A tryptophan stands at one end of this binding site on the DUF2521 domain-containing protein from Bacillaceae, offering a broad aromatic face. Beyond it lie aliphatic side chains, acidic residues and more aromatic rings, mostly on helices. The structures and binding effects described here were all predicted by computation, and none was measured in a laboratory.

Target sequence: MNVITTFEDRRRKKQWNFERQVLRKLSLSKIRGYIHMHFPSVFEKHQKLGSSFAEDACIDFAIDAYLLGAEFSRFGYYGETEVLVRRRCQEEYNEQINHLYDQLSGWLFKYEQDDHFFALCESFILFWWEKGFQEGEKRYRMKLN

Starting minibinder, 63 residues: MSREERRFIKRLERLYIFYTQNGRSLSEIRRGIRAVIRYLRRQPLDDDIVEEVDRFIDSLLRS

Modelled complex:
């Protein structure tokens, strides 16, 4: 095992431990409740088709947004507003929104444009990003104190 | 392995950790991971993907 591999192994384990800790505060029941409230027409159709795979995909998107917010939360601890912190990860944040929209609309609407549904996807990603940001900021405050 | 493949595997590890923390059974976790793969890759499940998911979950259970 060389030095470069050992450093990357330690960095990966440290990041994994952080993500595991913040995920402990994320509740599956709360995500599921939010999904069904936020996208009721999506899940009304999928439930009739006996499909639960859209719910699992939405859960994965919520986790990804939550962890992105938590990753960048140290800048909030240092005094930056959420808006400024989102600029630091703006490309990945926007990619998550577009990806969620493309996935849900592709399965439901055959990619017909819908500005209202895009706005729902935006608010979904923002909600979980902010939850992760708040939890991550709390953890940095605990570690530095 | 490619950078994209590493990111993809990391997403599946996160989902596994999250579902385990929330008391999902092994069969529920397998179903959820397969569902995410279907959505993210926009392709039907085939035997190679199903086998890959099973090996992935088995490796996590041993560690």
């Amino acid at each position: 095992m060389n030095v470069i591999t050992t450093f990357e192994d330690r960095r990966r384990k440290k990041q994994w431990n952080f993500e595991r800790q913040v995920l402990r505060k994320l509740s599956l029941s709360k995500i599921r409740g939010y999904i069904h409230m936020h996208f009721p027409s999506v899940f009304e159709k999928h439930q009739k088709l006996g499909s639960s795979f859209a719910e699992d995909a939405c859960i994965d998107f919520a986790i990804d947004a939550y962890l992105l917010g938590a990753e960048f939360s140290r800048f909030g601890y240092y005094g930056e507003t959420e808006v400024l912190v989102r600029r630091r990860c703006q490309e990945e944040y926007n990619e998550q929104i577009n990806h969620l929209y493309d996935q849900l609309s592709g399965w439901l609407f055959k990619y017909e444009q819908d500005d209202h549904f895009f706005a729902l996807c935006e608010s979904f990603i923002l909600f979980w990003w902010e939850k992760g940001f708040q939890e991550g900021e709390k953890r940095y405050r605990m570690k530095l104190n | 392995m490619s950078r994209e493949e590493r990111r993809f595997i990391k997403r599946l590890e996160r989902l596994y950790i999250f579902y385990t923390q929330n008391g999902r059974s092994l069969s529920e976790i397998r179903r959820g991971i397969r569902a995410v793969i279907r959505y993210l890759r926009r392709q039907p499940l085939d035997d190679d993907i199903v086998e890959e998911v099973d090996r992935f979950i088995d490796s996590l259970l041993r560690s």

The binder's first helix ran from that tryptophan, the target's Trp16, toward the target's Leu28. Its second helix lay against the target's Phe53, Asp56 and Trp107. Each mutant was made from the running best and compared with it.

## Mutant 1: Positions 22 and 24

With N22W and R24Y, the mutant was a far poorer predicted binder. The binder's Asn22 had hydrogen-bonded to the backbone of the target's Leu28, while binder Arg24 rested against that leucine, near the like charge of target Arg32. No reliable pose emerged, so the new contacts were unknown. Two bulky rings may have crowded this corner. The starting design remained the running best.

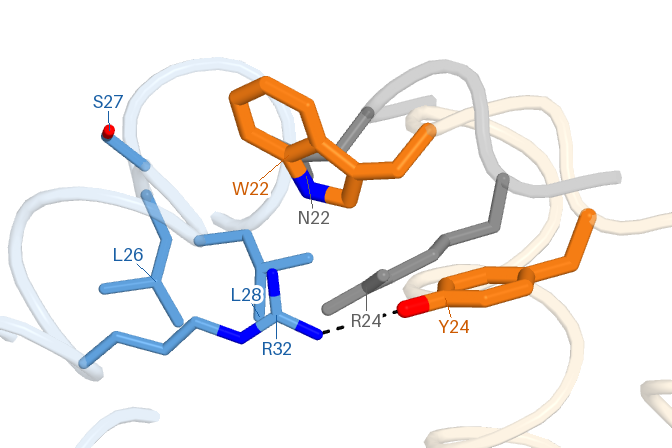
N22W and R24Y near target Leu28 and Arg32, with old side chains gray, new ones orange and target residues blue. These views use one predicted model apiece and draw its polar contacts as dashes; the discussion ignores those that don't recur across predictions.

## Mutant 2: Positions 10, 19 and 24

The replacements K10Y, Y19F and R24N made predicted binding much weaker, and were dropped. The binder's Lys10 had formed a salt bridge with target Glu19, and its Tyr19 had hydrogen-bonded to target Asp56 while touching Leu28 and Ile59. Tyrosine lacks lysine's charge, phenylalanine lacks the hydroxyl, and asparagine is shorter than arginine. Without a trustworthy pose, these effects could not be separated.

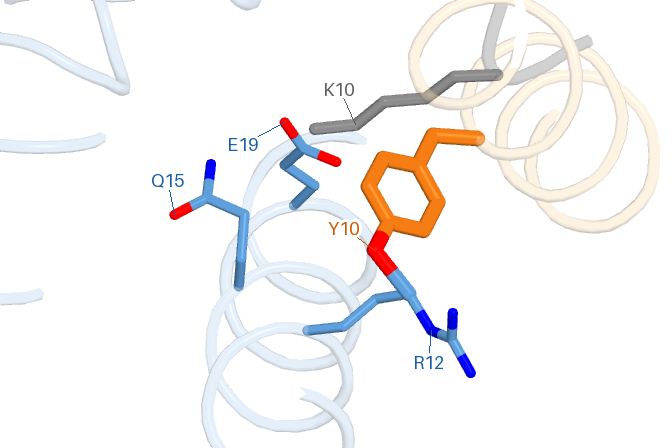
K10Y beside target Arg12, Gln15 and Glu19.

## Mutant 3: Positions 11, 19 and 39

Combining R11I, Y19M and Y39F gave a mutant predicted to bind far worse, which was set aside. The binder's Arg11, on the first helix, had paired with the target's Asp60 and Asp64. Its Tyr39, on the second, had nestled among target Phe53, Ala54, Ala57, Gln103 and Trp107. The mutant could not be placed with confidence, but it lacked both the charge and the hydroxyl that had served the target's aspartates from positions 11 and 19.

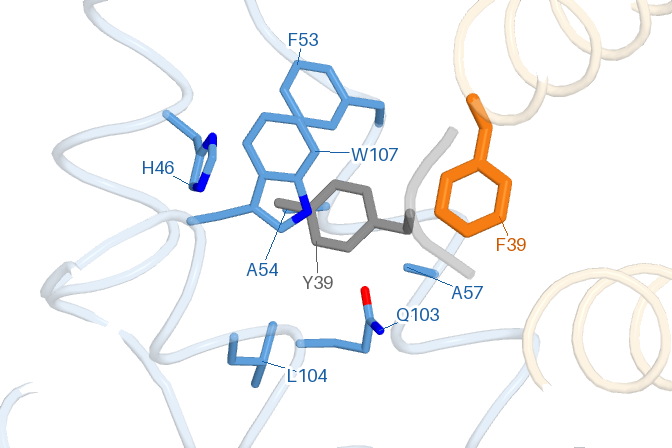
Y39F laid onto the earlier design's pose, among target Phe53, Gln103 and Trp107.

## Mutant 4: Positions 14, 22 and 35

Predicted binding was much weaker after R14K, N22Q and A35I, and none was kept. The binder's Arg14 had bridged target Glu19 and Asp64, and its Ala35 sat against target Phe53 and Asp56. No dependable pose was found. Lysine may have spanned the acids less well, glutamine may have overshot the backbone of target Leu28, or isoleucine may have been too bulky.

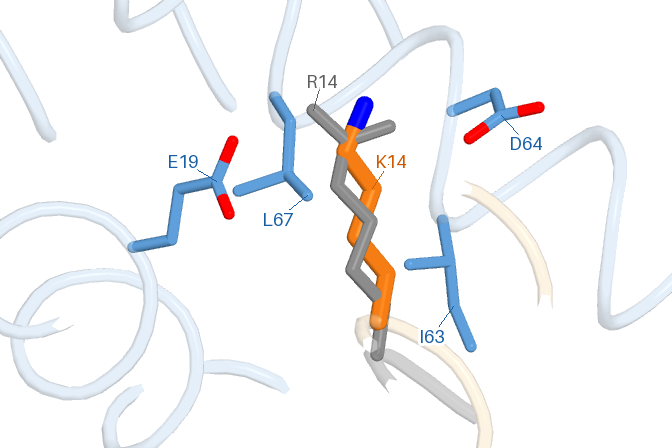
R14K with target Glu19, Asp64 and Leu67.

## Mutant 5: Positions 11 and 39

R11F with Y39D produced a far poorer predicted binder, with no settled pose, and was discarded. Phenylalanine could not pair with the target's Asp60 and Asp64 as arginine had. Aspartate, meanwhile, brought a negative charge to a position that had faced the target's Phe53 and Trp107. Either mismatch could have been costly.

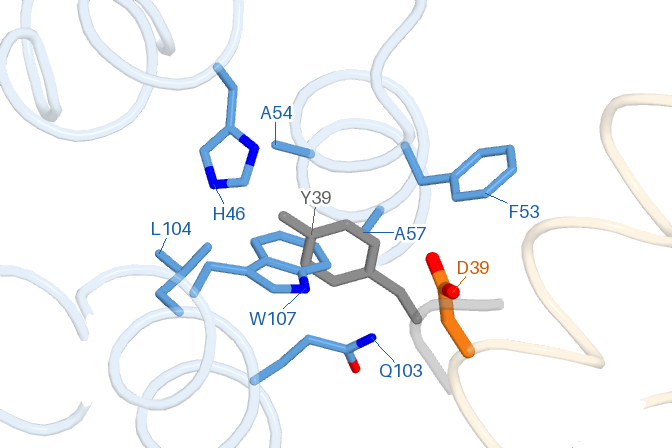
Y39D near target Phe53, Ala57 and Trp107.

## Mutant 6: Positions 11 and 18

The mutant carrying R11E and F18L was predicted to bind much worse and was not retained. The binder's Phe18 had filled a largely hydrophobic pocket lined by target Leu26, Leu28, Ile31, Ile59 and Ile63. Although the pose was uncertain, leucine plausibly left space there, and glutamate would be expected to repel the aspartates that arginine had attracted.

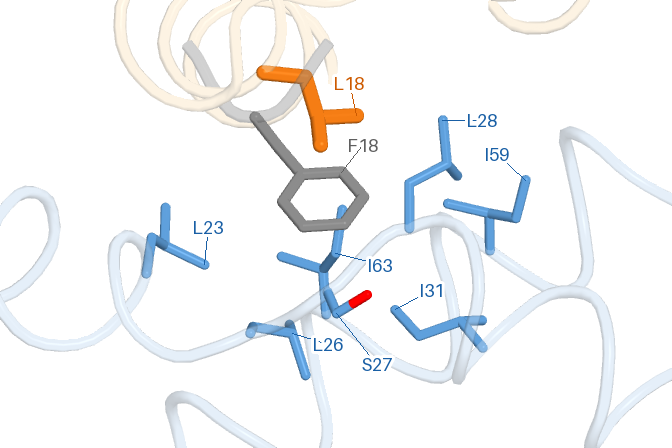
F18L laid onto the earlier design's pose, among target Leu26, Leu28, Ile31, Ile59 and Ile63.

## Mutant 7: Positions 15, 17 and 42

L15M, I17K and R42I together left predicted binding far weaker, and the starting design stayed. The binder's Leu15 had only grazed target Ile59 and Ile63, its Ile17 had leaned on target Trp16 and Arg20, and its Arg42 had hydrogen-bonded to the backbone of target Asp102. No credible pose resulted. Lysine beside the target's arginine was one possible liability, and losing that hydrogen bond another.

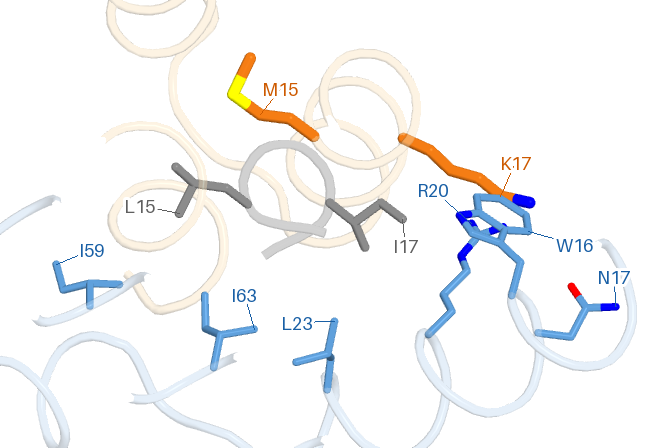
I17K and L15M laid onto the earlier design's pose, near target Trp16, Arg20, Ile59 and Ile63.

## Mutant 8: Positions 17 and 31

With I17V and R31Q, the mutant was a better predicted binder and became the running best. The smaller Val17 kept contact with target Trp16 but no longer with Arg20. Neither residue at binder position 31 touched the target steadily. Elsewhere, the binder's Arg24 gained a salt bridge to target Asp56, though its Arg6 approached the like charge of target Arg12. The contacts at the replaced positions did not explain the gain.

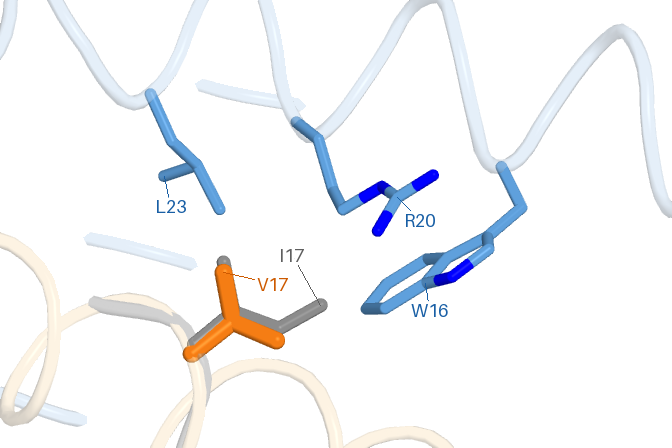
I17V beside target Trp16, Arg20 and Leu23.

## Mutant 9: Positions 24 and 40

After R24Y and L40G, the mutant was predicted to bind far worse and was dropped. Tyr24 still rested on target Leu28, but the salt bridge to target Asp56 vanished. The binder's Tyr19 also lost its hydrogen bond to that aspartate, and its Phe18 lost contact with target Ile59. Leu40 had only brushed the target, yet glycine may have loosened the binder's second helix.

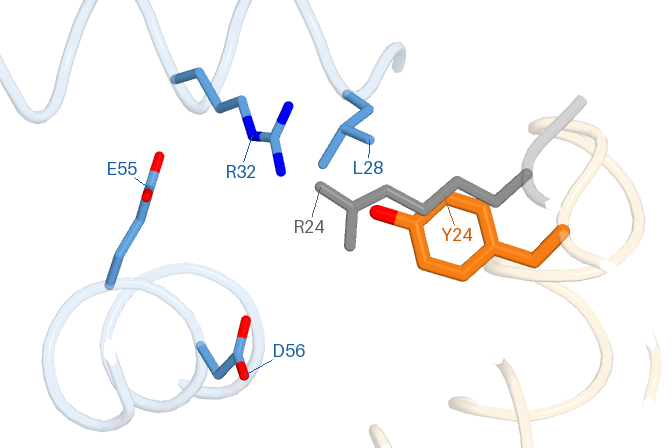
R24Y with target Leu28, Arg32 and Asp56.

## Mutant 10: Positions 22 and 39

N22D and Y39W yielded a much poorer predicted binder, without a reliable pose, so both were discarded. Aspartate resembles asparagine in shape but cannot donate a hydrogen bond, which may have mattered at the backbone of target Leu28. The binder's Tyr39 had by then hydrogen-bonded to target Trp107, and tryptophan may have been too large for its niche.

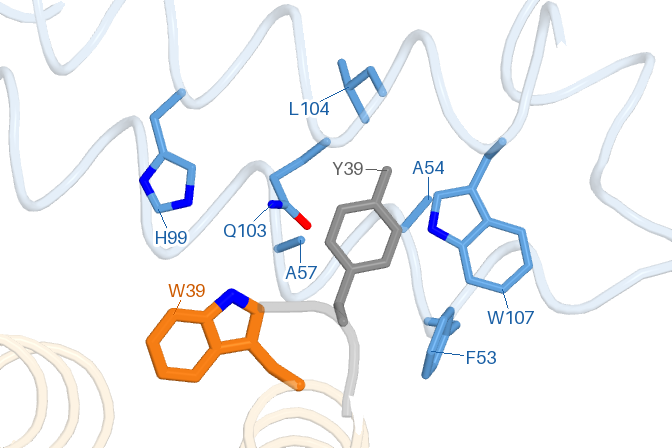
Y39W laid onto the earlier design's pose, among target Phe53, Gln103 and Trp107.

## Mutant 11: Positions 35 and 39

Predicted binding was stronger with A35S and Y39M, and both were carried forward. Ser35 preserved alanine's packing against target Phe53 and Asp56 and added a hydrogen bond to the aspartate. Met39 gave up tyrosine's hydrogen bond and some packing, but still met target Ala57, Gln103 and Trp107. The binder's Arg7 also gained a salt bridge to target Glu95. The added polar contacts may have helped, though neither replacement was tested alone.

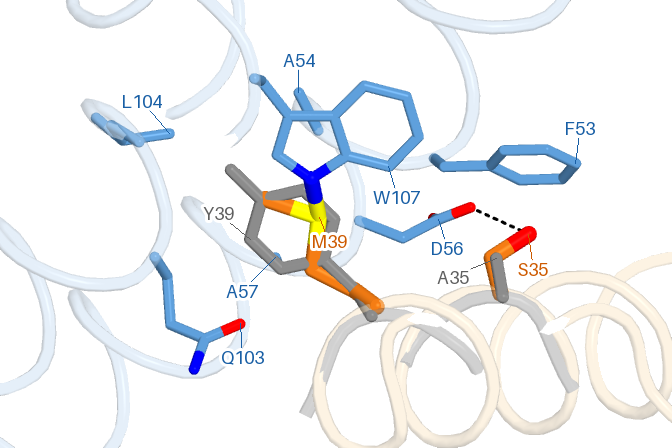
Y39M and A35S with target Phe53, Asp56, Gln103 and Trp107.

## Mutant 12: Positions 18 and 38

The pair F18Y and R38Q was predicted to bind much worse and was not kept. The binder's Arg38 had lain against target Phe53, while its Phe18 occupied the pocket of leucines and isoleucines. The pose was unresolved, but a hydroxyl buried in that greasy pocket would probably lack a hydrogen-bonding partner.

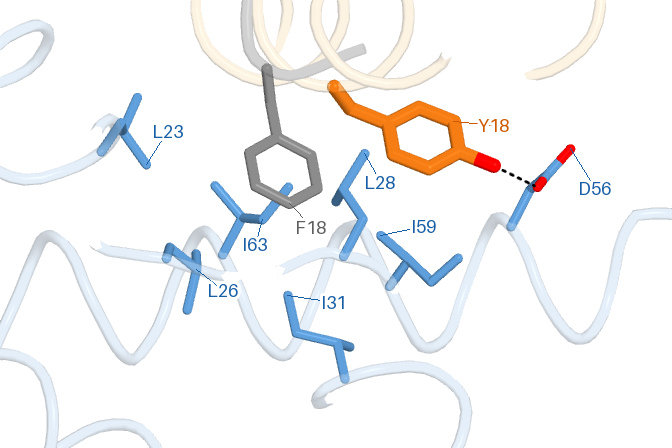
F18Y among target Leu26, Leu28, Ile31, Ile59 and Ile63.

## Mutant 13: Positions 14 and 42

R14K and R42K made a poorer predicted binder, leaving mutant 11 the running best. Lys14 kept the salt bridge to target Glu19 and touched Trp16 and Leu67, but lost the bridge to Asp64. Lys42 did not reproduce arginine's hydrogen bond to the backbone of target Asp102. The binder's Lys10 and Gln21 also lost contacts. Conserving charge had not conserved the interactions.

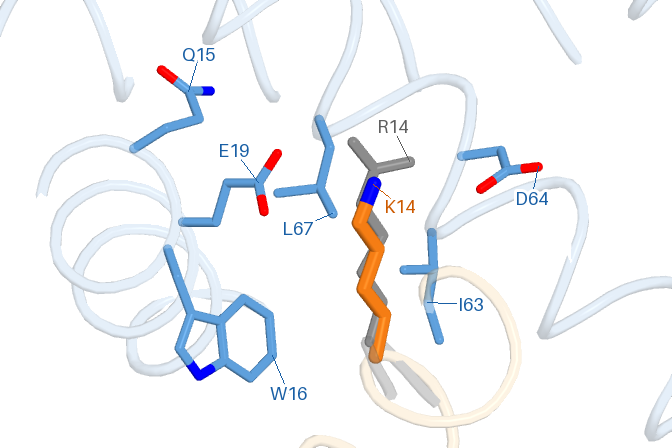
R14K with target Trp16, Glu19, Asp64 and Leu67.

## Mutant 14: Positions 13 and 38

Carrying E13R and R38V, the mutant was predicted to bind better and became the running best. The binder's Glu13 had scarcely reached target Trp16, whereas Arg13 lay against it, a pairing that suits a flat cation and an aromatic ring. Val38 maintained contact with target Phe53. Binder Leu40 gained packing on target Phe61, while binder Lys10 lost its salt bridge to target Glu19. Better packing may have outweighed that loss.

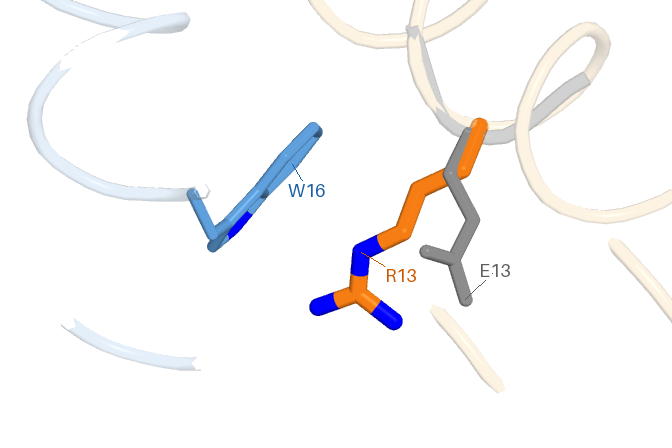
E13R beside target Trp16.

## Mutant 15: Positions 10 and 17

K10R and V17I left predicted binding essentially unchanged, and were not adopted. The binder's Lys10 had grazed target Glu19, and Arg10 merely grazed target Gln15 instead. Val17 had been touching target Trp16 and Arg20, whereas Ile17 touched Arg20 and Leu23. This looked like an even exchange of contacts.

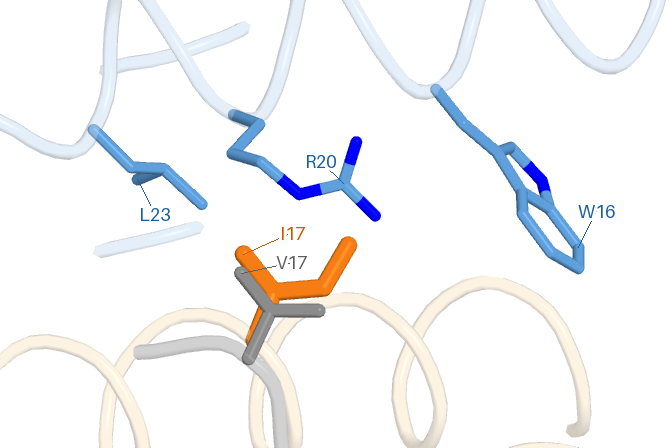
V17I with target Trp16, Arg20 and Leu23.

## Mutant 16: Positions 11, 24 and 42

R11I, R24A and R42W gave far weaker predicted binding and no convincing pose, so mutant 14 remained the running best. The binder's Arg42 had been only lightly engaged, but its Arg11 had paired with target Asp60 and Asp64, and its Arg24 had rested on target Leu28. Removing three positive charges opposite a partly acidic surface was a plausible cause.

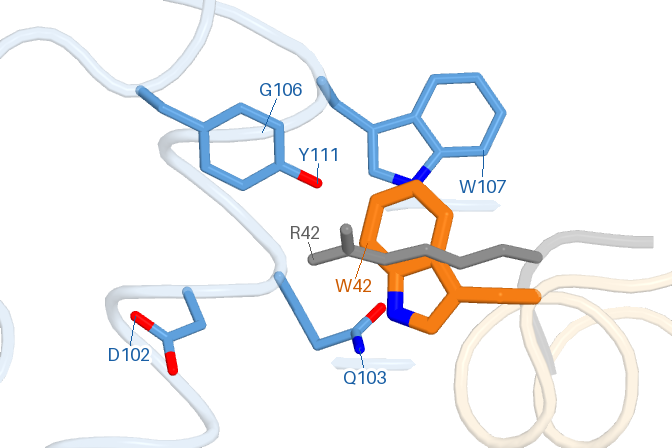
R42W near target Asp102, Gln103 and Trp107.

## Mutant 17: Positions 14, 31 and 40

With R14H, Q31R and L40K, the mutant was a better predicted binder and became the running best. His14 gave up arginine's salt bridges to target Glu19 and Asp64, but hydrogen-bonded to Glu19 and packed against it, Trp16 and Leu67. Binder Lys10 regained its bridge to target Glu19, and binder Leu15 met target Asp60. The restored Arg31 made no lasting contact, and Lys40 lost leucine's packing on target Phe61 and Gln103. Histidine's compact ring may have fitted well, but its contribution was not isolated.

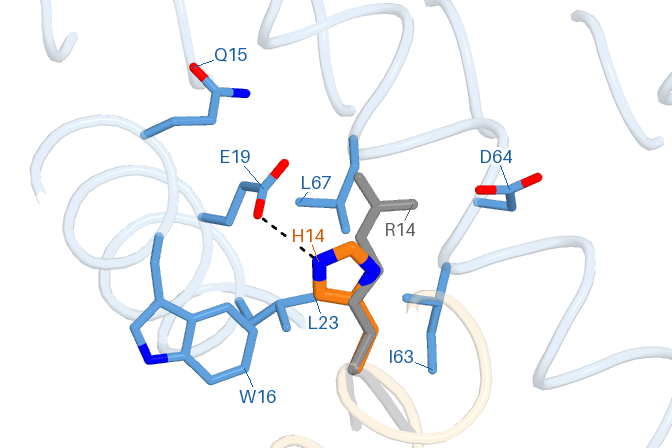
R14H with target Trp16, Glu19, Asp64 and Leu67.

## Mutant 18: Positions 22 and 39

N22V with M39L was predicted to bind far worse, and neither was kept. Val22 still touched target Leu28 but could not hydrogen-bond to its backbone. Leu39 retained target Gln103 and Trp107 while losing methionine's contacts with Phe53 and Ala57. A branched side chain apparently reached less of this niche.

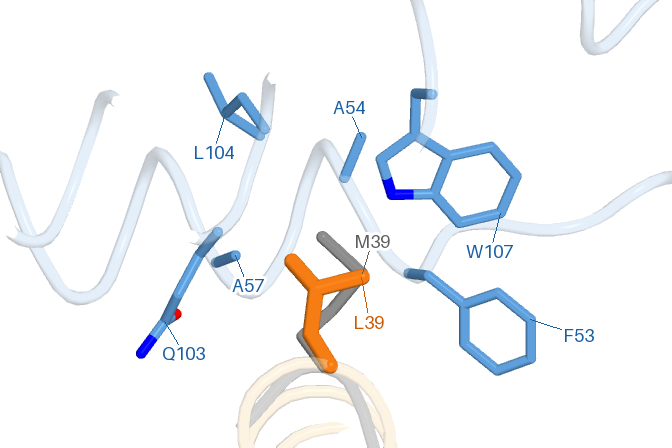
M39L among target Phe53, Ala57, Gln103 and Trp107.

## The resulting design

Mutant 17 was the best overall, a far better predicted binder than the start, with a confidently modelled interface. It carried E13R, R14H, I17V, A35S, R38V, Y39M and L40K.

Final sequence: MSREERRFIKRLRHLYVFYTQNGRSLSEIRRGIRSVIVMKRRQPLDDDIVEEVDRFIDSLLRS

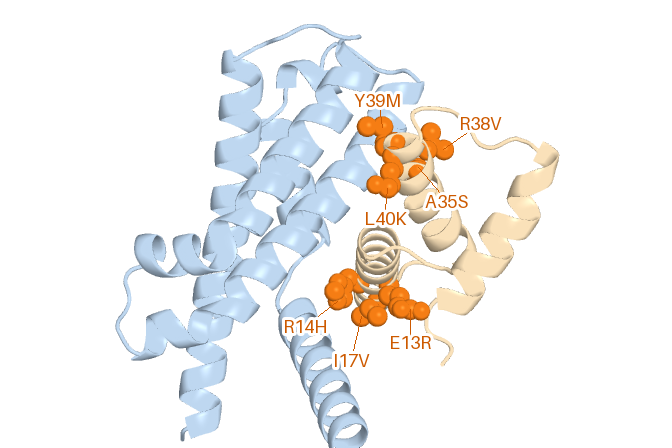
The final complex, target pale blue and binder pale orange, with side chains that differ from the start as orange spheres.

## What the target wants

Every mutant combined replacements, so preferences at single positions remain inferences. On the binder's first helix, the predictions favored Phe18 in the target's hydrophobic pocket, Arg11 opposite target Asp60 and Asp64, Tyr19 bonding to target Asp56, and Asn22 at the backbone of target Leu28. Every mutant altering one of these, or the loop's Arg24, was a far poorer predicted binder. Around target Trp16, they favored arginine at binder position 13, histidine at 14, and valine or isoleucine at 17.

On the second helix, they favored a small hydrogen-bonding residue at 35 for target Asp56, valine at 38 against target Phe53, and flexible methionine at 39 reaching from Phe53 to Trp107. They argued against neutralizing or reversing the charge at binder position 11, shrinking or hydroxylating the ring at 18, changing the amide at 22, using lysine at 14, and placing an acid, tryptophan or leucine at 39.